# Antibody variants against a RAMA domain-containing protein

The target was a bacterial RAMA domain-containing protein: MGYIEIADVTLQMIIDAGIILPGTSVYNSVDENIVGVLNEDGSITLDINGQLKNFPYPSGAARAIVNLSVNGWIFWKIKENNLFNTLKHYKDLYLKLNPLKNKI

The starting antibody Fv, with VH and VL each numbered sequentially, was: VH: QVQLVQSGAEVKKPGASVKVSCKASGYTFTPYPIEWVRQAPRQGLEWMGEIFPKIPLRRLNQKFKDRVTMTRDTSTSTVYMELSSLRSEDTAVYYCARNEGHIGFDYWGQGTLVTVSS VL: DIVMTQTPLSLSVTPGQPASISCRSSQSLESLIGTSYLYWYLHKPGQPPQLLIYEASKRASGVPDRFSGSGSGTDFTLKISRVEAEDVGVYYCMQGRKYPYTFGGGTKVEIK

Co-folded model of the target and the binder:
């Protein structure tokens, strides 16, 4: 049976699909005052101690905030229609619309 | 009610700089990017860039990146756009606008006429 | 950059008659989930631009229902079912799919 399951859907793939736009603000799950902004390449820009820093992956960006290993796909949320959805929610939307095969 | 109020009209000589302010009121300022759009005489609208007041990230149209500086002062709910090395073709009305995400640019300032002449 | 092309350049309409404005993009503005990142603005004389339509077809708050947007992919239309004197101005489409955001060249609507 020749199917390929892509284990690592990236934020860039979700952005390229138009499900999330670059320039979207992301918030953490606990403290909504902690805000990042998504870039076209799927990286997240944060303000760390008055300096803008760019993080290639959601989990690295989350670690910079909490200094612990955390799941960035759950840590970061996007606000839509007065609701907060995790980045995982948008990953799940992407996977649903690319059934069975997520070939690049 | 949401309101964006811009600084007044300016007349400048070529090579000078201009700094236009945009003061927001009637909403929570920091979560929303502020967009800058200009319109030269008898021409269409042109996006110049944006600033995210919360983390002061700026995204600039590449056409202007070397000449535009955007800043903000969260204590006064104000953003600033500074355009340097002015040329006659920079004569335009400059607008700020709030970006409400998926809804787009939902509130606009009144516009600031910048005239560049020798 | 995504190029936005509007037609016609100007439109002279008898009051109470319909108007139709076309906007075409050089790249698809549609997401995988069917969202079209296409916006319509009206720039009336002496006023700042105002948002009319977002996501190609959704009316912004306070916009009369005589304005409707349609289209997907690369082809979009703004319709005014009954043009009124207050509708005079220049209409612009804008794409918000990719940086830099880009506007169409505008369509001037006048009453004849």
């Amino acid at each position: 049976m020749g199917y390929i399951e892509i284990a690592d859907v990236t934020l860039q793939m979700i952005i390229d699909a138009g499900i999330i736009l670059p320039g979207t603000s992301v918030y953490n799950s606990v403290d909504e005052n902690i805000v990042g902004v998504l870039n076209e390449d799927g990286s997240i820009t944060l303000d760390i101690n008055g300096q803008l820093k760019n993080f290639p992956y959601p989990s690295g960006a989350a670690r910079a905030i909490v200094n612990l290993s955390v799941n960035g796909w759950i840590f970061w949320k996007i606000k839509e229609n007065n609701l907060f959805n995790t980045l995982k929610h948008y990953k799940d939307l992407y996977l649903k619309l690319n059934p069975l095969k997520n070939k690049i | 009610q949401v309101q964006l109020v811009q600084s007044g009209a300016e007349v400048k000589k070529p090579g000078a700089s201009v700094k236009v302010s945009c003061k927001a009121s009637g909403y929570t300022f920091t979560p929303y990017p502020i967009e800058w759009v200009r319109q030269a005489p008898r021409q269409g609208l042109e996006w110049m860039g944006e600033i995210f007041p919360k983390i002061p990230l700026r995204r600039l149209n590449q056409k202007f990146k070397d000449r535009v500086t955007m800043t903000r002062d969260t204590s006064t709910s104000t953003v600033y756009m500074e355009l340097s090395s002015l040329r006659s073709e920079d004569t335009a009305v400059y607008y700020c606008a709030r970006n409400e995400g998926h809804i787009g640019f939902d509130y606009w300032g009144q516009g600031t006429l910048v005239t560049v002449s020798s | 950059d995504i190029v936005m092309t509007q037609t016609p350049l100007s439109l002279s309409v008898t009051p109470g008659q319909p108007a139709s404005i076309s906007c075409r993009s050089s790249q698809s503005l549609e997401s995988l989930i069917g969202t079209s990142y296409l916006y319509w603005y009206l720039h009336k004389p002496g006023q700042p631009p105002q948002l009319l339509i977002y996501e190609a077809s959704k009316r912004a708050s306070g916009v009369p229902d005589r304005f409707s947007g349609s289209g997907s992919g690369t082809d979009f239309t703004l319709k005014i079912s009954r043009v009124e004197a207050e509708d005079v101005g220049v209409y612009y489409c804008m794409q918000g799919r990719k940086y830099p955001y880009t506007f169409g060249g505008g369509t001037k609507v006048e009453i004849k």

Every structure and shift in binding described here came from computation, not from an experiment.

## VL R97S

We began in CDR-L3, where serine replaced VL R97, an arginine hydrogen-bonded to the backbone of target D16. By the model, this variant was far less likely to bind than the start. It had no reliable pose, so we could not tell whether losing that bond was responsible.

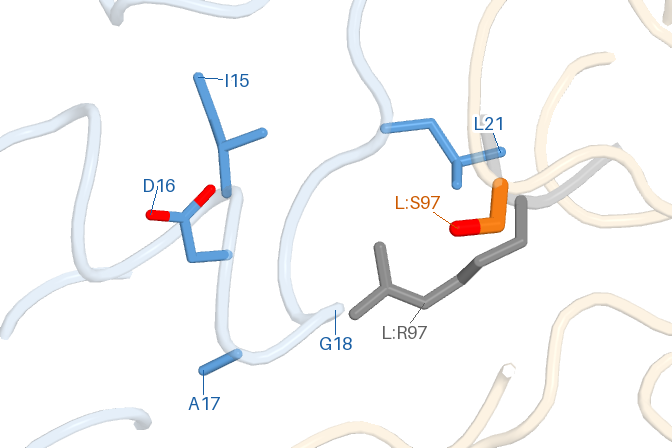
VL R97S, with the old side chain in gray, the new in orange, and target residues including D16 and L21 in blue. Throughout, dashed lines are the polar contacts of just the one model drawn; the text follows the consensus of the predictions, so the two can differ.

## VL Y99F

In the same loop, VL Y99 rested against target P22, and phenylalanine removed just its hydroxyl. Predicted binding became far less likely. The hydroxyl may have mattered, but the original contacts did not explain why, and the new complex was too uncertain to read.

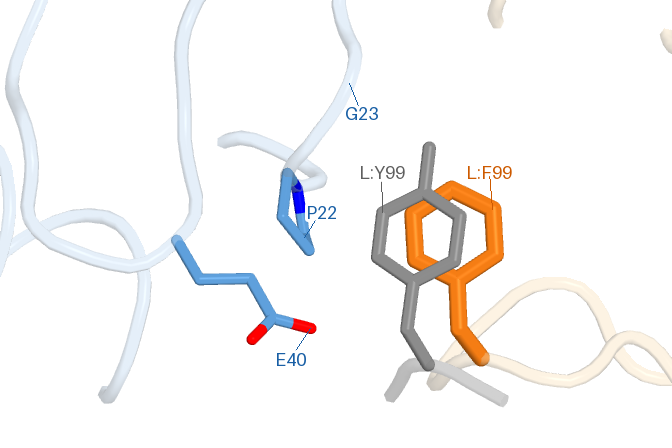
VL Y99F beside target P22, G23 and E40.

## VL Y37F

The same replacement came next at VL Y37 in CDR-L1, which touched target G18 and L21 and hydrogen-bonded to the G18 backbone. The model judged this variant much less likely to bind. No dependable pose emerged, but phenylalanine cannot make that bond, so the hydroxyl probably helped anchor the loop.

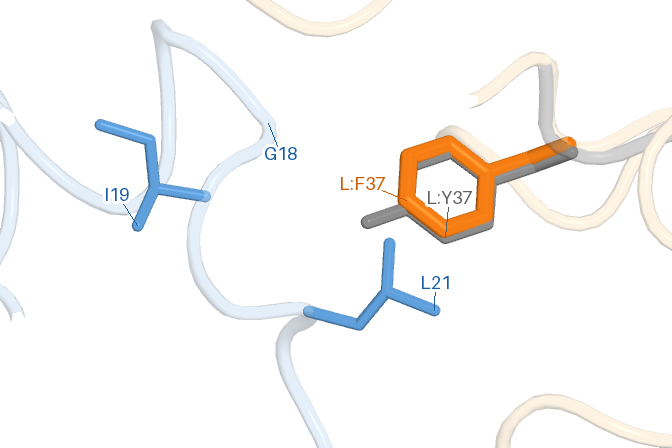
VL Y37F near target G18, I19 and L21.

## VH L57F

Over in CDR-H2, phenylalanine replaced VH L57, which lay against target V37, T45 and L52. The modelled chance of binding hardly moved, and leucine stayed. The ring met the same partners, while VH K54 picked up target N33. Apparently this patch accepted extra bulk without rewarding it.

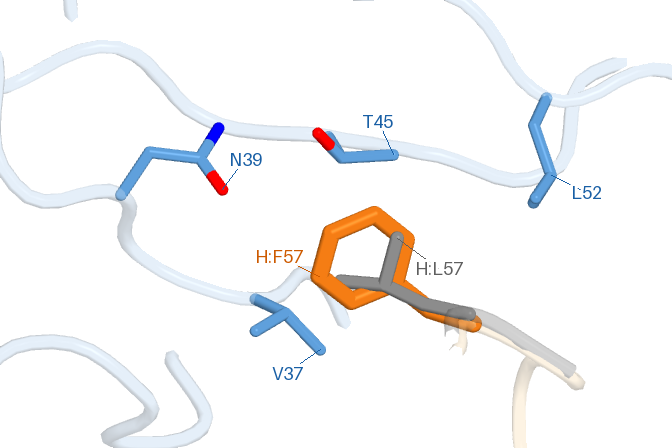
VH L57F with target V37, T45 and L52.

## VL R97V

We returned to VL R97 and its bond to the target D16 backbone, this time with valine. By the model, the variant was about as likely to bind as the start, and it was not kept. Valine grazed target L21 and P22, and the VL Y99 backbone gained a hydrogen bond to target E40. So the arginine's bond was dispensable here, perhaps because valine supported a compensating loop arrangement that serine could not.

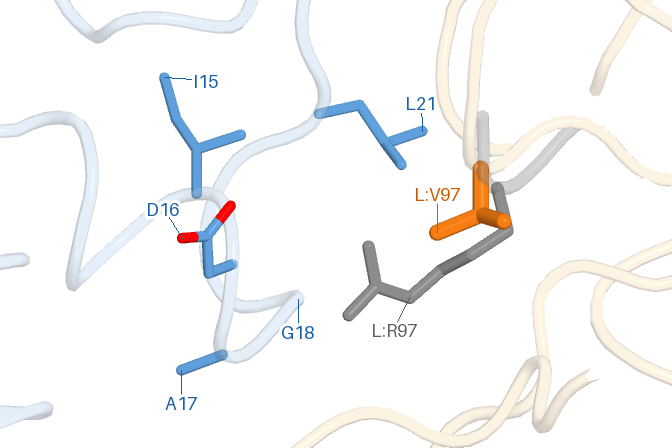
VL R97V near target D16, G18 and L21.

## VH K54Q

Glutamine removed the charge of VH K54, a CDR-H2 residue leaning on target V35. Binding was predicted to be about equally likely, so lysine remained. Glutamine touched the same valine, suggesting that this contact had no need of a charge.

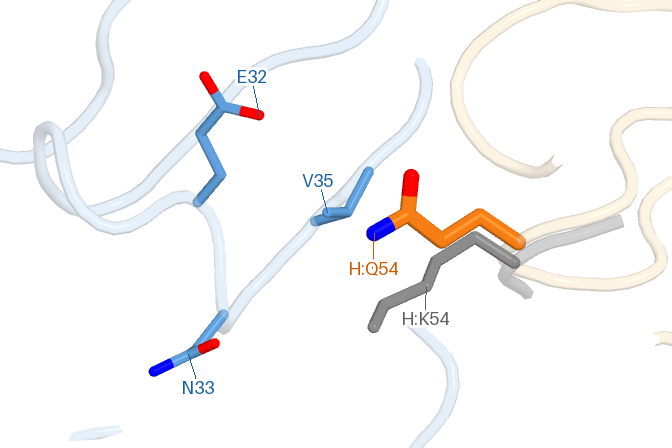
VH K54Q beside target E32, N33 and V35.

## VL L32F

In CDR-L1, VL L32 nestled among target A17, I19, Y94 and L97, with a backbone-to-backbone hydrogen bond to A17. Putting phenylalanine there made the antibody far less likely to bind, by the model. The complex could not be placed with confidence; plausibly the rigid ring was too large for this largely helical niche.

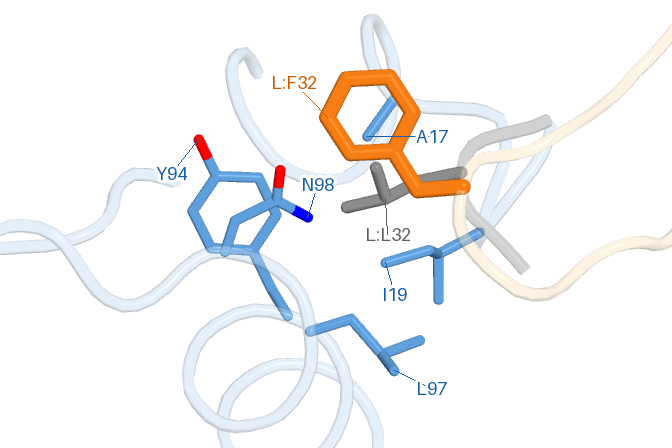
VL L32F among target A17, I19, Y94 and L97.

## VH G101I

In CDR-H3, isoleucine replaced VH G101, which had no lasting contact with the target. The model found this variant more likely to bind than the start, making it the best design so far. The isoleucine and neighboring VH H102 both settled against target L21. Meanwhile VL I33 gained target L93, and VL L32 lost target I19. Covering the nonpolar side chain of target L21 probably supplied the benefit.

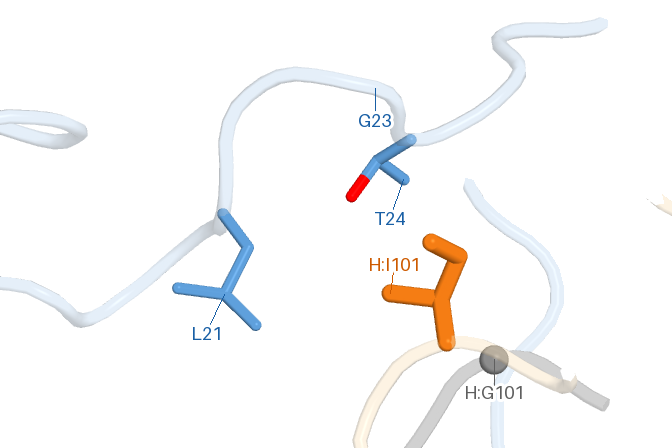
VH G101I with target L21, G23 and T24.

## VL L32I

With VH I101 carried forward, isoleucine replaced VL L32, then touching target A17, Y94 and L97. The predicted likelihood of binding held steady, and leucine was retained. Isoleucine preserved the backbone bond and traded target Y94 for I19, while VH L57 lost target L52 and VL I33 lost target I19. The niche seemed to tolerate different branching better than an aromatic ring.

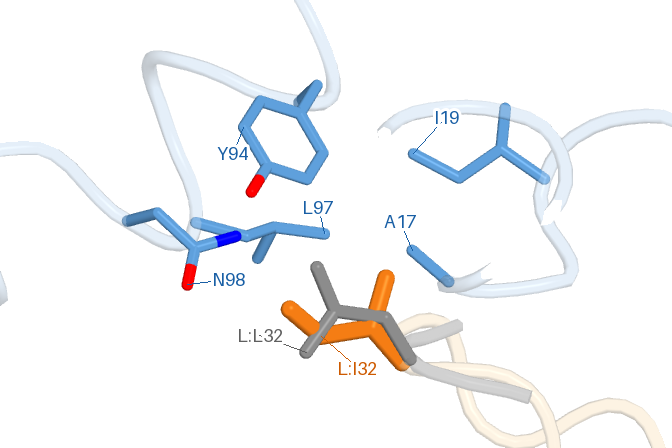
VL L32I among target A17, I19, Y94 and L97.

## VH H102K

Next, lysine replaced VH H102, the CDR-H3 histidine lying against target L21. Binding became more likely, by the model, and this variant took over as the best design so far. Lysine kept that contact, hydrogen-bonded to the target I19 backbone and formed a salt bridge with target E80. Target I19 also switched its packing from VL I33 to VL L32. Lysine's long carbon chain presumably covered the leucine while delivering a charge to polar partners beyond it.

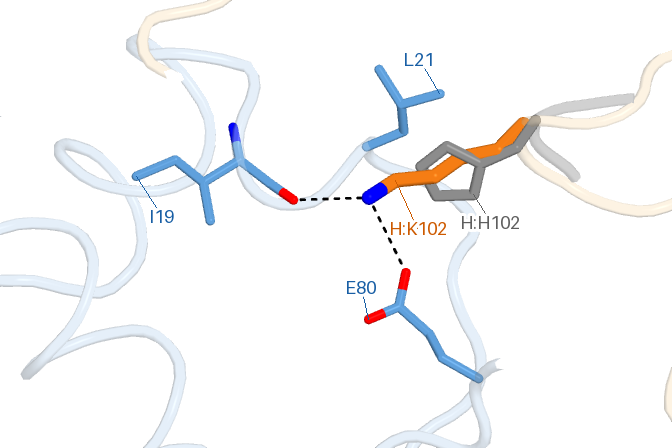
VH H102K with target I19, L21 and E80.

## VH K54G

On the design carrying both CDR-H3 replacements, glycine removed the VH K54 side chain that touched target V35. The model rated binding about as likely as before, and the variant was set aside. Glycine made no persistent contact, although the VH P31 backbone gained a hydrogen bond to target S25. As with glutamine, the result suggested that this lysine contributed little.

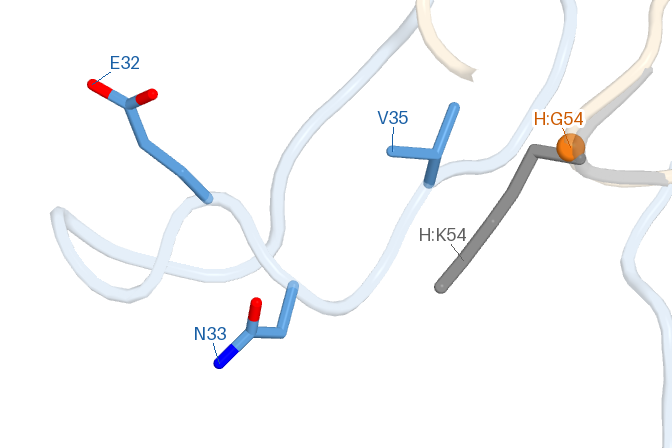
VH K54G near target E32, N33 and V35.

## VL Y99E

By now VL Y99 lay against both target P22 and E40. Glutamate in its place left the antibody less likely to bind, by the model, so tyrosine stayed. The new residue held no stable contact. Lost ring packing and repulsion from target E40 were plausible causes, though the earlier phenylalanine suggested that a ring alone was insufficient.

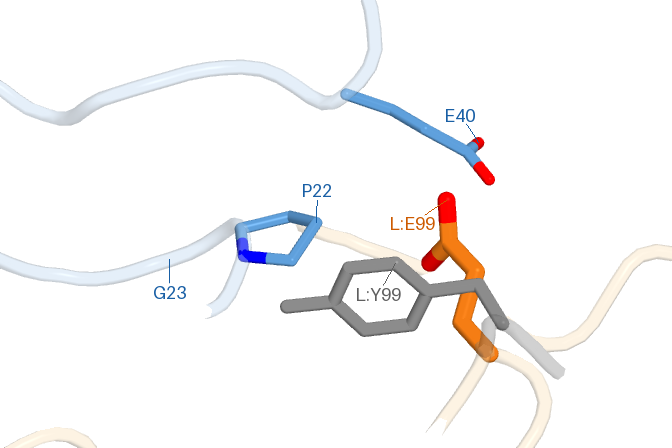
VL Y99E beside target P22, G23 and E40.

## VH I55V

Valine shortened VH I55, which spanned target G36, V37, T45 and D47 from CDR-H2. This made little difference to the computed chance of binding and was not adopted. Valine touched target V35, V37, T45 and L46, while VH P56 settled onto target L52. The loop seemed able to repack along these strands.

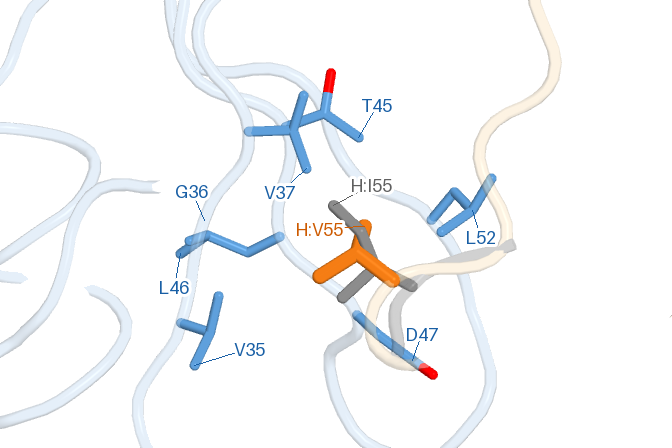
VH I55V over target V35, V37, T45, L46 and D47.

## VL I33L

In CDR-L1, leucine replaced VL I33, which contacted the helical target residues L93 and L97. The variant was roughly as likely to bind, by the model, and isoleucine remained. Leucine kept target L93 and exchanged L97 for I19, apparently an even trade between nonpolar partners.

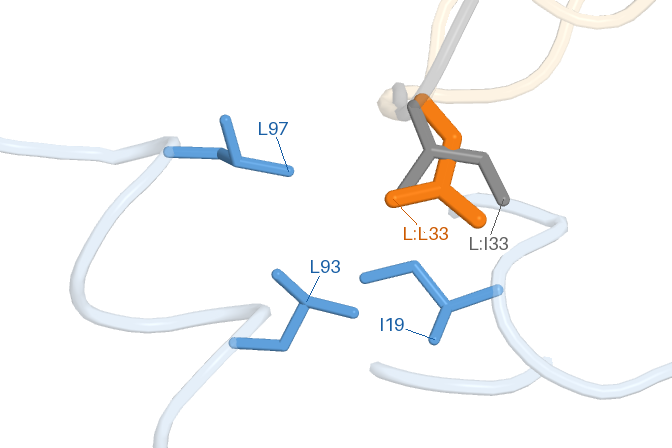
VL I33L with target I19, L93 and L97.

## VH P56F

VH P56, in CDR-H2, only brushed target D47 and L52. With phenylalanine there, binding was predicted to be no more or less likely, and proline was kept. The ring merely skimmed target L52, which VH I55 now also contacted. Most of the added bulk probably lay outside the interface.

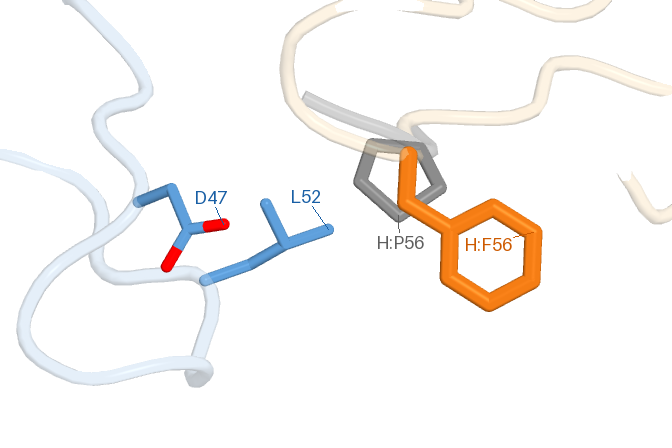
VH P56F near target D47 and L52.

## VH F52H

Histidine replaced VH F52, a CDR-H2 ring resting on target G23 and V37. By the model, this variant was more likely to bind than the best design so far, and it was kept. Histidine retained target V37, gave up G23 and hydrogen-bonded to S25, while VH I55 gained target V35. A polar ring probably suited a surface where a serine hydroxyl lay beside a valine.

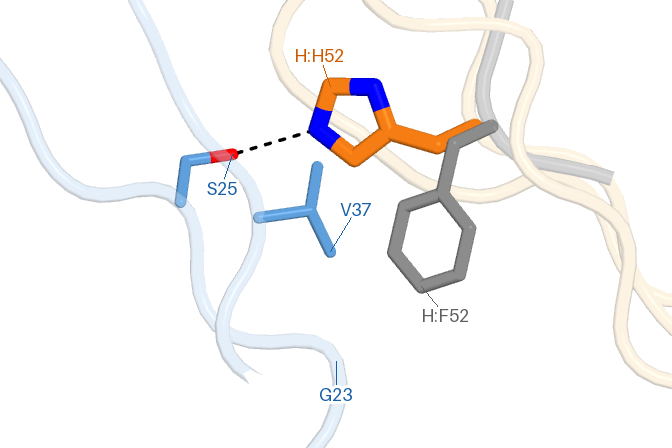
VH F52H with target G23, S25 and V37.

## VH F52H, G101I and H102K together

The best design overall carried these three replacements and was, by the model, far more likely to bind than the start, with a confidently predicted interface.

Its sequence was: VH: QVQLVQSGAEVKKPGASVKVSCKASGYTFTPYPIEWVRQAPRQGLEWMGEIHPKIPLRRLNQKFKDRVTMTRDTSTSTVYMELSSLRSEDTAVYYCARNEIKIGFDYWGQGTLVTVSS VL: DIVMTQTPLSLSVTPGQPASISCRSSQSLESLIGTSYLYWYLHKPGQPPQLLIYEASKRASGVPDRFSGSGSGTDFTLKISRVEAEDVGVYYCMQGRKYPYTFGGGTKVEIK

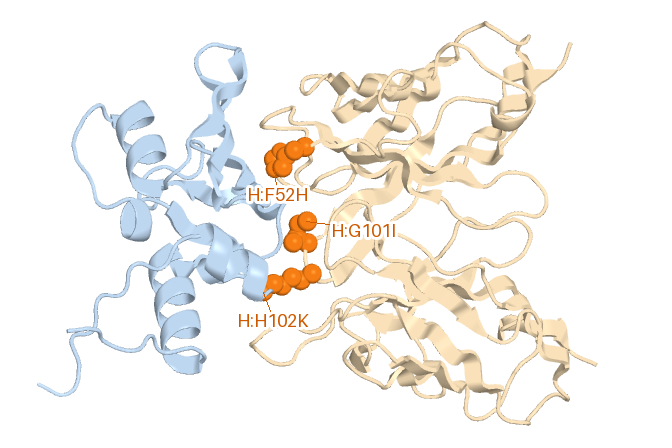
The whole final complex, with the target in pale blue, the binder in pale orange, and the side chains from VH F52H, G101I and H102K as orange spheres.

So what did this target want? In CDR-H3, the predictions favored a nonpolar side chain at VH 101 against target L21, and a long, positive one at VH 102 reaching target E80. Along the target's strands, they favored a hydrogen-bonding ring at VH 52 beside target S25, with nonpolar residues at VH 55 and 57 covering target V37. VH R59 hydrogen-bonded to target N39 and the L38 backbone, but was never varied.

In VL, the predictions favored leucine or isoleucine at 32 and tyrosines at 37 and 99. They argued against phenylalanine at any of those positions, glutamate at VL 99, and serine at VL 97, where either arginine or valine served. The replacements tried at VH 54 through 57 and VL 33 were tolerated but brought no predicted advantage.